# Varying an antibody Fv against MalR

The target was MalR, a putative bacterial regulatory protein, in a sequence that may cover just one domain: MNKNIDCNQKSPNNIYEVQCPTLYALNILGQKWKLPIIWYLAENDITRYNELKRRIKGITTTMLTKSLRELEEYNIIVRTQYNTIPPKVEYSLTERGKALIPVLSGLNAWGEEQIEIDRSK

The starting binder was an antibody Fv: VH: QVQLVQSGAEVKKPGASVKVSCKGSGYNFEYYKHHWVRQAPGQRLEWIGEILQVIGRIKYNQKFKGRVTLTVDISASTAYMELSSLRSEDTAVYYCAREGIMGPKFIWGQGTLVTVSS VL: DVVMTQSPLSLPVTPGEPASISCRSSQSLEHEYLGNSLNWYLQKPGQSPQLLIYGADDRGSGVPDRFSGSGSGTDFTLKISRVEAEDVGVYYCMQSFYLPFTFGQGTKVEIK

Folding the sequences together gives this model.
């Protein structure tokens, strides 16, 4: 059984359930703000909360906190707290998170080609 | 800590070829676009081409049609630009640059002077 | 190729005074998702170019806040609020929306 033939179909009562690794990846990454966070951490390594808030234009505190929690839950980022006064909290990519960089490079390249096609009209 | 170090200056005769190297450190070399740009004396900066090794994509400025070849040696974290059929007007400083993931925020090598004279 | 035109080409300045450099492109550099693909570089004497501004108005890492960029579409401006002696060199705009990437002629900023 080919589990990846129909990524557009989800049916809990289907005799043959279709598993779609692409949809699984989108479940991890598909929230609007997760990719910008991953890209910033890839370029800047260790980063604090307020720097992310400042650099990712338009993100609210609520969305940043939620996005960071979800990325941490999936082990894409690691949150490190230091016992200083005041306490210091830093974020960085895990090895799992770094493994996304080649995929994102490819997606970015595909996006560039599509923009080029559209502006050639 | 991202750093690009280029090979040394070269003097070439017209018709020869030159191969300039660009070694990167502080990042995963194959996942970033690398660009080549030159600046002839008193002239504008001129884009030569780009290479994104992870997907094997190379793009060239058509001005250099057929004379330039870009390659990457992943194990050495080194990009190469080879320019053939050299002319005196190819005398320039040749720069490599690494593009950031989020667009053309370039980090430049120190430049390589290539002098073409008879 | 997109033609980039800078003005002025030579800009003598007195330290502490403001400076302004214009860059115009022959085609719009604006995109709904990318914003404006216009970048500014400074090449100090004897050095390779260094990033000042990307995306028309975002400062590069470590760039002092006396540098600011503005503009959209085809018209862009780099401003230095208070010129310092270390700011001498040639300023280039670069468009990164169309291949080949193209640069302006450069604006030589020097102390008078």
């Amino acid at each position: 059984m080919n589990k990846n033939i129909d990524c557009n179909q989800k049916s809990p009562n289907n005799i043959y359930e279709v598993q779609c690794p692409t949809l699984y990846a989108l479940n991890i990454l598909g929230q609007k703000w997760k990719l910008p966070i991953i890209w910033y951490l890839a370029e800047n390594d260790i980063t604090r909360y307020n720097e992310l808030k400042r650099r990712i234009k338009g993100i609210t505190t609520t969305m940043l906190t939620k996005s960071l929690r979800e990325l941490e839950e999936y082990n894409i980022i690691v949150r490190t707290q230091y016992n200083t006064i005041p306490p210091k909290v830093e974020y960085s990519l895990t090895e799992r998170g770094k493994a996304l960089i080649p995929v994102l490079s490819g997606l970015n390249a595909w996006g560039e080609e599509q923009i080029e096609i559209d502006r050639s009209k | 800590q991202v750093q690009l170090v280029q090979s040394g200056a070269e003097v070439k005769k017209p018709g020869a070829s030159v191969k300039v190297s660009c070694k990167g450190s502080g990042y995963n070399f194959e996942y970033y676009k690398h660009h080549w740009v030159r600046q002839a004396p008193g002239q504008r900066l001129e884009w030569i081409g780009e290479i994104l090794q992870v997907i094997g994509r190379i793009k060239y400025n058509q001005k250099f049609k057929g004379r330039v070849t870009l390659t990457v040696d992943i194990s050495a974290s080194t990009a190469y630009m080879e320019l053939s059929s050299l002319r005196s007007e190819d005398t320039a400083v040749y720069y490599c640059a690494r593009e950031g993931i989020m667009g053309p925020k370039f980090i430049w090598g120190q430049g390589t002077l290539v002098t073409v004279s008879s | 190729d997109v033609v980039m035109t800078q003005s002025p080409l030579s800009l003598p300045v007195t330290p502490g005074e403001p400076a302004s450099i214009s860059c115009r492109s022959s085609q719009s550099l604006e995109h709904e998702y990318l914003g404006n693909s216009l970048n500014w570089y400074l090449q100090k004497p004897g050095q390779s170019p260094q990033l000042l501004i990307y995306g028309a108005d975002d400062r590069g890492s470590g760039v002092p806040d006396r540098f600011s960029g503005s503009g959209s579409g085809t018209d862009f401006t780099l401003k230095i609020s208070r010129v310092e002696a270390e700011d001498v060199g040639v300023y280039y705009c670069m468009q990164s929306f169309y291949l080949p990437f193209t640069f302006g002629q450069g604006t030589k900023v020097e102390i008078k």

The site was mostly helical. It combined nonpolar side chains (W39, Y40, A42, I101, P102, I115) with acidic ones (E43, E112) and basic ones (R55, K57, K98, R119).

Binder residues are marked VH or VL, and all others belong to MalR. Numbering runs sequentially along each chain. Each candidate was built from, and compared with, the best design so far, called the template. All structures and outcomes were computed, and none was checked by experiment.

## VH Y31->W

In CDR-H1, VH Y31 lay against MalR I101 and P102, and its backbone formed a hydrogen bond with S105. Once tryptophan was introduced, the Fv became a tighter binder in the prediction.

VH W31 kept these contacts, while VH I101 gained one with MalR I101. The larger ring may have fitted this nonpolar patch better. This candidate became the template.

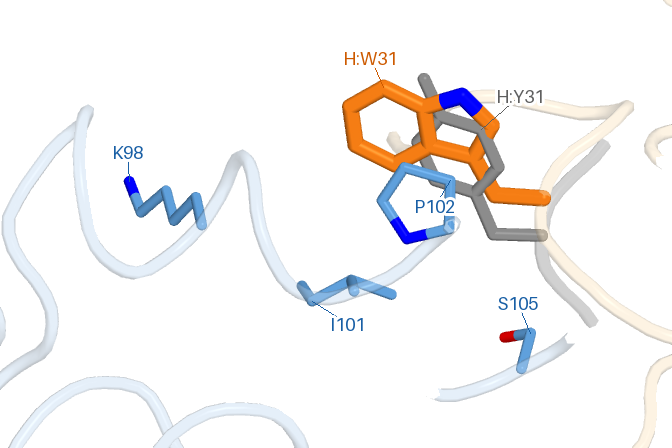
VH Y31->W, with the old side chain in gray, the new one in orange and MalR K98, I101, P102 and S105 in blue. Throughout, dashed lines are the polar contacts of just the one model drawn; the text counts only contacts that most of the models share.

## VL G60->D

VL G60, in CDR-L2, only grazed R55. In the computational screen, aspartate was predicted to leave binding about unchanged.

The new side chain found no lasting partner on MalR, which probably explains why its charge brought no benefit. The template kept glycine.

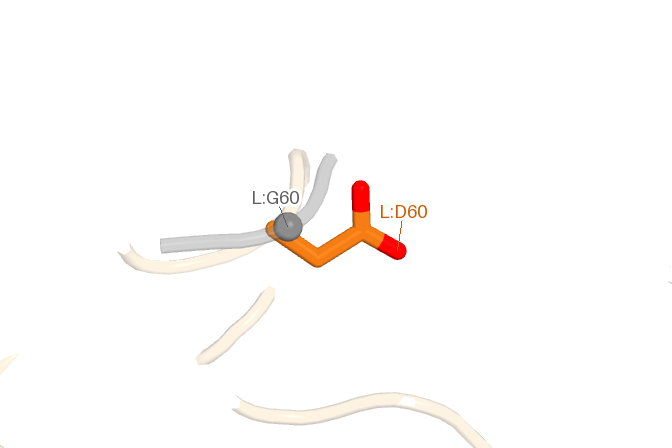
VL G60->D, with no MalR residue close enough to be drawn.

## VL L34->H

VL L34, in CDR-L1, rested on I115. Histidine likely made the Fv a looser binder than the template, according to the prediction.

VL H34 held no steady contact with MalR. Its polar ring was presumably a poor match for the hydrocarbon side chain of I115, and leucine stayed.

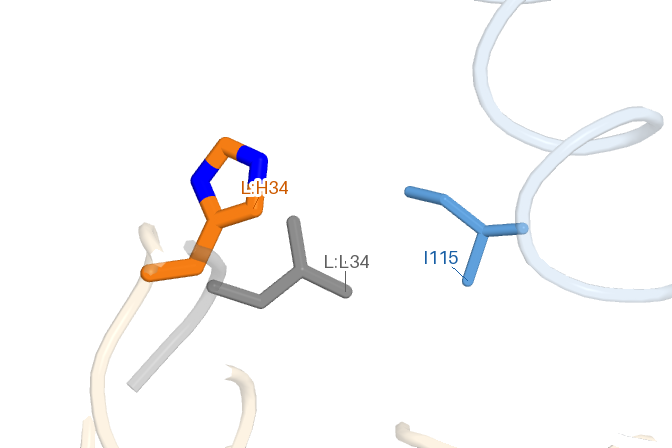
VL L34->H beside MalR I115.

## VH R57->H

VH R57, in CDR-H2, formed salt bridges with E112 and E113, touched A109 and hydrogen-bonded to its backbone. Predicted binding strength for the histidine candidate was lower than for the template.

VH H57 touched and hydrogen-bonded to E113 alone, and VH K59 lost its salt bridge to E116. Shorter and mostly uncharged, histidine probably served this acidic patch less well, despite new packing by VH W31 and VH L52. Arginine was retained.

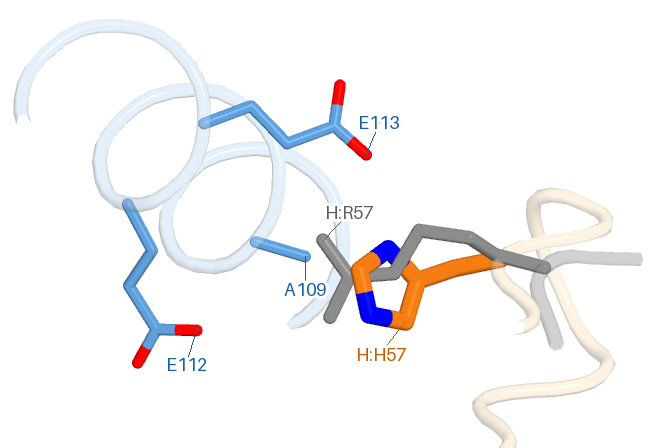
VH R57->H with MalR A109, E112 and E113.

## VH Y32->F

VH Y32, in CDR-H1, leaned on MalR I101. With phenylalanine in its place, the Fv was modelled as a tighter binder.

The ring now lay against E43. VH W31 gained A42 and K98 while giving up P102 and its hydrogen bond to S105, and VH V54 took over P102. A close approach of like charges between VH E50 and MalR E112 also disappeared. Removing the hydroxyl may have let the Fv settle into a better position. The replacement joined VH W31 in the template.

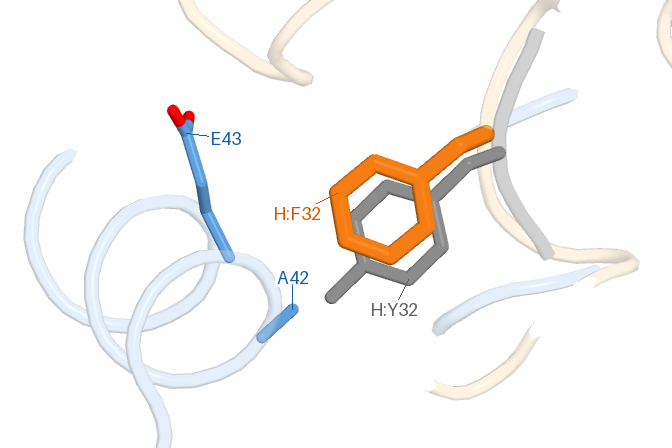
VH Y32->F near MalR A42 and E43, with the old binder laid onto the new pose.

## VH W31->I

VH W31 now spanned MalR A42, K98 and I101. Replacing it with isoleucine was predicted to weaken binding.

VH I31 reached only MalR I101. Around E43, VH R98 gained a salt bridge and VH M102 lost a backbone hydrogen bond. Isoleucine was nonpolar but apparently too small to cover the patch, so tryptophan remained.

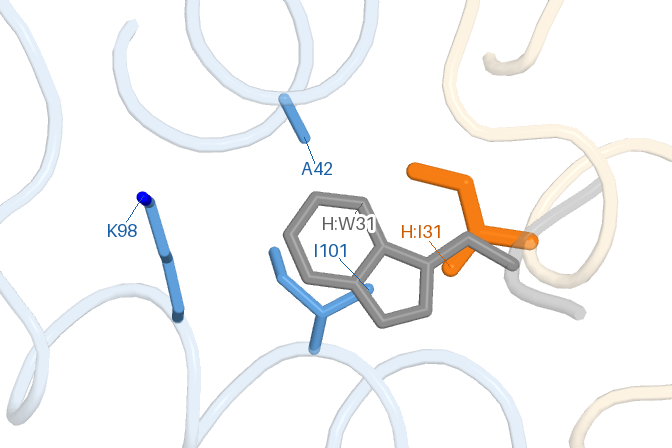
VH W31->I with MalR A42, K98 and I101.

## VL S61->M

VL S61, in CDR-L2, made glancing contact with R55. Methionine was expected to make the binder neither tighter nor looser than the template.

The longer side chain brushed Y40, E51 and R55, probably too lightly to matter. Serine was kept.

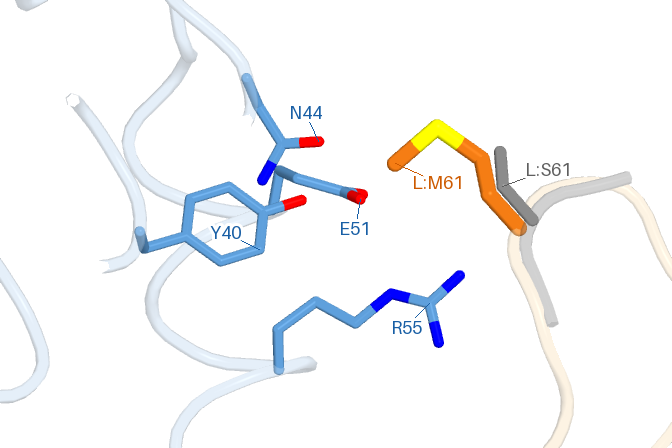
VL S61->M with MalR Y40, N44, E51 and R55.

## VL R59->D

In the same loop, VL R59 scarcely reached R55. Computed binding strength for the aspartate candidate seemed level with the template.

VL D59 was just as marginal. Reversing a charge near an arginine can create attraction, but no salt bridge formed here, and the replacement was set aside.

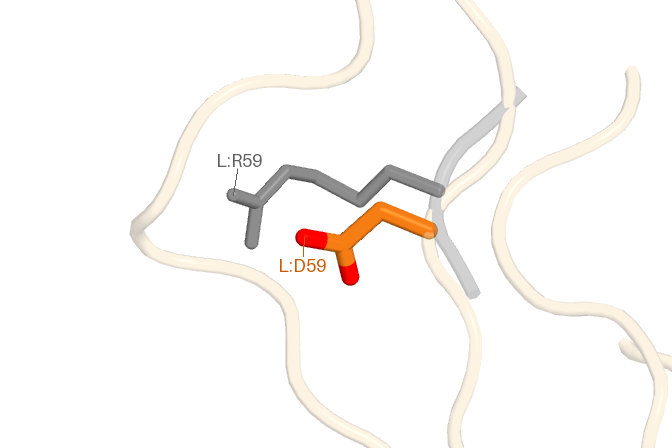
VL R59->D, with no MalR residue near enough to be shown.

## VL G60->Y

VL G60 still sat at the fringe of R55. Once tyrosine was introduced, the modelled Fv bound about as tightly as before.

Like aspartate, the ring made no stable contact, suggesting that this position offered little access to MalR. The template was unchanged.

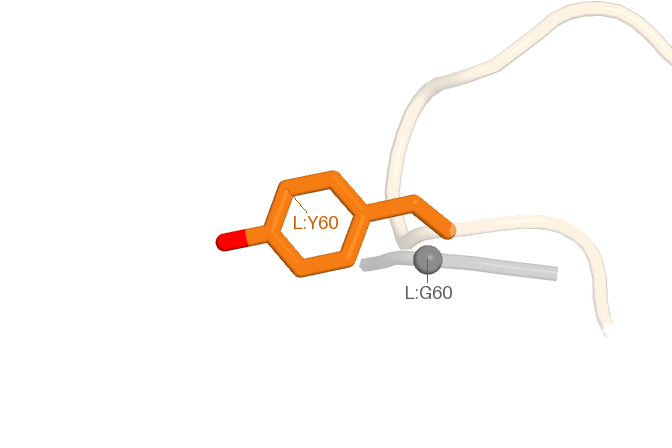
VL G60->Y, with no MalR residue within drawing distance.

## VL L34->V

VL L34 was still seated against I115. The screen predicted that valine would leave binding much the same.

The shorter side chain only skimmed I115, but VL F97 gained contact with it. That compensation, along with valine's nonpolar character, may explain why it was tolerated where histidine was not. Leucine stayed in the template.

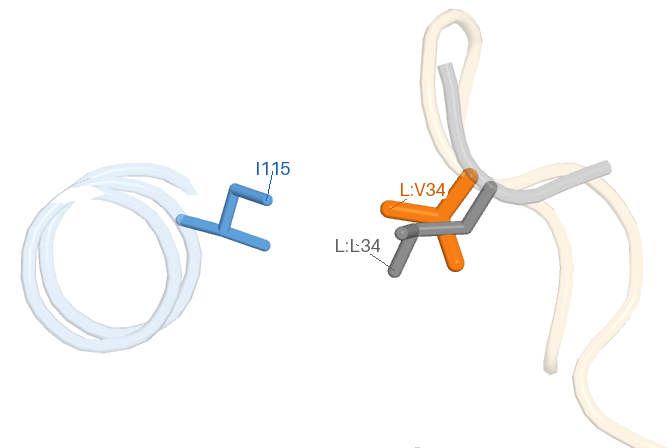
VL L34->V beside MalR I115.

## VH R57->I

In this template, VH R57 formed a salt bridge with E112. Isoleucine likely loosened binding, as computed.

VH I57 lost the bridge and merely brushed A109, while VH I55 gained contact with G106. Together with the histidine result, this suggested that the position needed a long, positive side chain. Arginine was again retained.

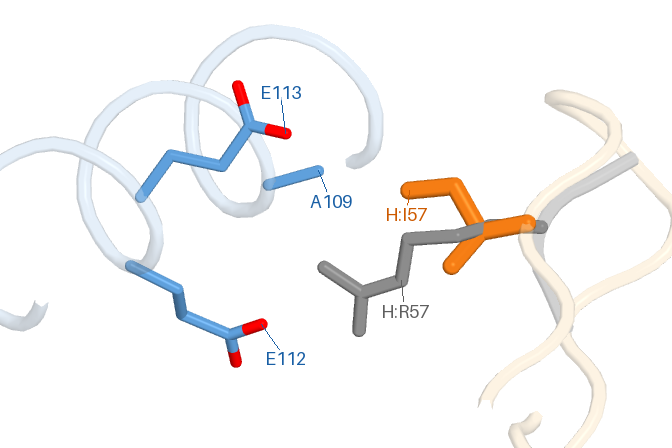
VH R57->I with MalR A109, E112 and E113.

## VH G100->S and VH I101->L

In CDR-H3, VH G100 hardly met E43, whereas VH I101 lay against W39, A42 and E43 and made a backbone hydrogen bond to E43. With serine and leucine in their respective places, predicted binding strength was higher than for the template.

VH S100 hydrogen-bonded to E43, and VH L101 preserved the contacts of isoleucine. E43 switched its salt bridge from VH K105 to VH R98 and lost the backbone hydrogen bond from VH M102, while VL S61 gained a hydrogen bond to R55. A better polar network around E43 may have helped, but neither replacement was tested alone. Both were carried forward.

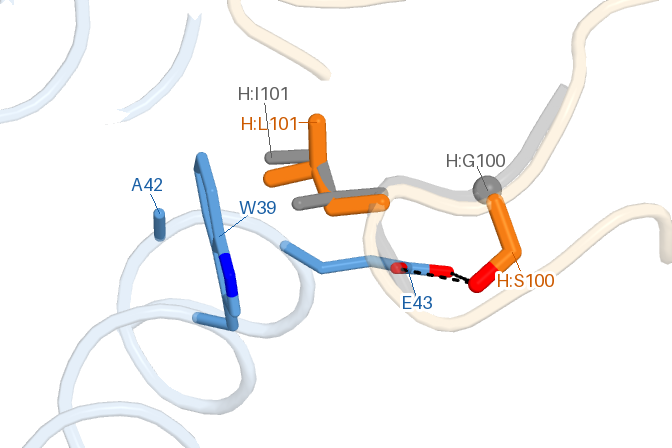
VH G100->S and VH I101->L with MalR W39, A42 and E43.

## VH W31->K

In the new template, VH W31 still covered MalR A42, K98 and I101. Once lysine was introduced, the Fv became a far weaker binder in the prediction.

VH K31 kept only MalR I101, although VH R57 gained a salt bridge with E113. Losing the broad ring was probably costly, and a positive charge near K98 may have added to the cost. The candidate was dropped.

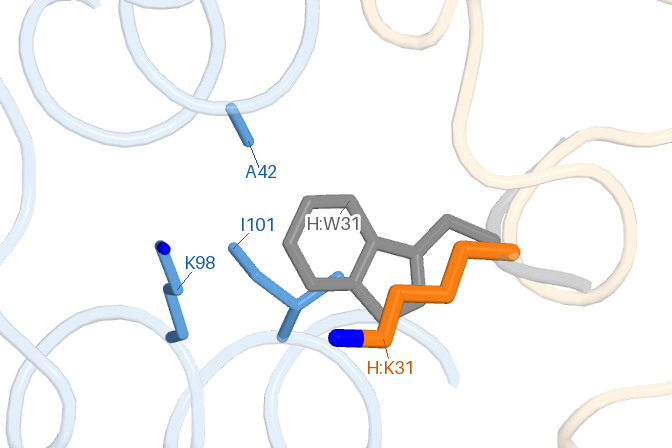
VH W31->K with MalR A42, K98 and I101.

## VH W31->I with the revised CDR-H3

Isoleucine again replaced the tryptophan lying across MalR A42, K98 and I101, now alongside VH S100 and VH L101. It was predicted to weaken binding.

As before, only the contact with MalR I101 survived. The penalty was milder than for lysine, perhaps because isoleucine offered a more nonpolar surface. The template kept tryptophan.

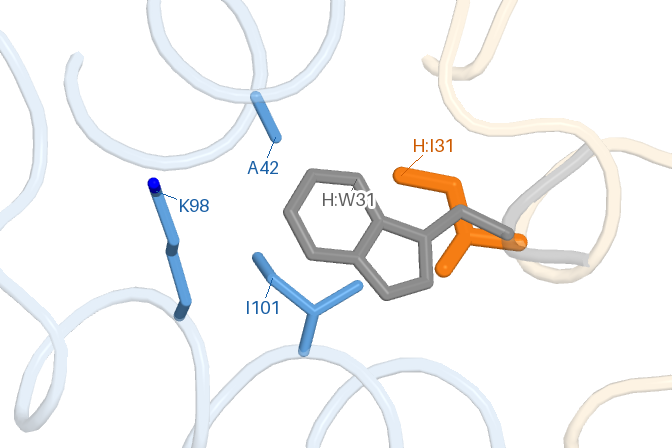
VH W31->I beside MalR A42, K98 and I101.

## VH W31->S

Serine was next placed where VH W31 met MalR A42, K98 and I101. It was expected to make the binder far looser than the template.

VH S31 touched MalR I101 and made a backbone hydrogen bond to S105, but missed A42 and K98. VH L101 also lost A42, and VH I55 lost S105. The hydrogen bond apparently could not make up for so much lost packing, and tryptophan stayed.

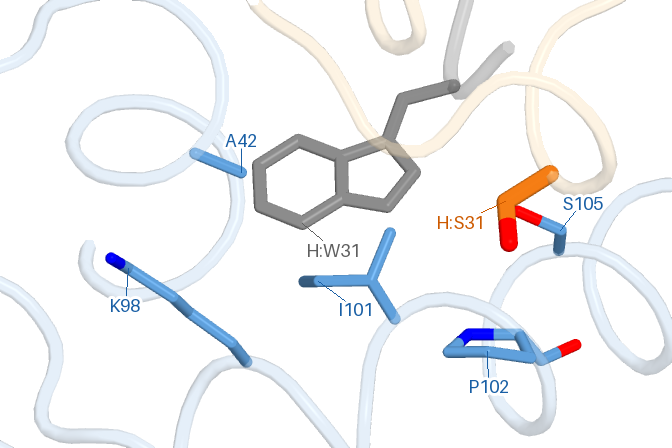
VH W31->S with MalR A42, K98, I101, P102 and S105.

## VL S61->Y

VL S61 now hydrogen-bonded to R55. Modelled binding strength for the tyrosine candidate seemed on a par with the template.

The ring rested against R55 instead, possibly trading one modest interaction for another. Serine was retained.

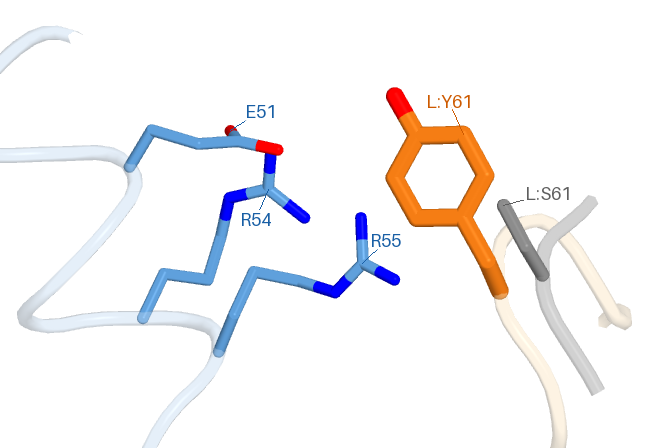
VL S61->Y with MalR E51, R54 and R55.

## VH Y31->W, Y32->F, G100->S and I101->L together

The best design carried these four replacements. It was predicted to bind far better than the start, with a confidently modelled interface.

Its sequence was: VH: QVQLVQSGAEVKKPGASVKVSCKGSGYNFEWFKHHWVRQAPGQRLEWIGEILQVIGRIKYNQKFKGRVTLTVDISASTAYMELSSLRSEDTAVYYCARESLMGPKFIWGQGTLVTVSS VL: DVVMTQSPLSLPVTPGEPASISCRSSQSLEHEYLGNSLNWYLQKPGQSPQLLIYGADDRGSGVPDRFSGSGSGTDFTLKISRVEAEDVGVYYCMQSFYLPFTFGQGTKVEIK

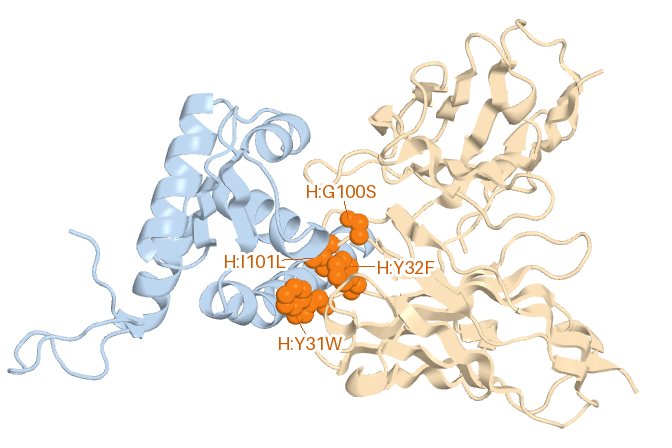
The whole final complex, with MalR in pale blue, the Fv in pale orange and side chains that differ from the start as orange spheres.

The predictions favored a broad aromatic side chain at VH 31, with tryptophan the best of those tried, and phenylalanine beside it at VH 32. In CDR-H3, the favored design placed nonpolar VH L101 and VH M102 against the patch around W39, and gave E43 polar partners in VH R98 and VH S100. Positive side chains faced E112, from VH K33 and VH R57.

At VL 34, the predictions favored an aliphatic residue near I115, either leucine or valine. VL F97 and VL Y98 met R119, and VL D58 paired with K57, though none of these was varied. Replacements at VL 59 to 61 made little predicted difference. The changes to avoid, by these predictions, were a smaller or polar nonaromatic residue at VH 31, loss of the positive charge at VH 57, and histidine at VL 34.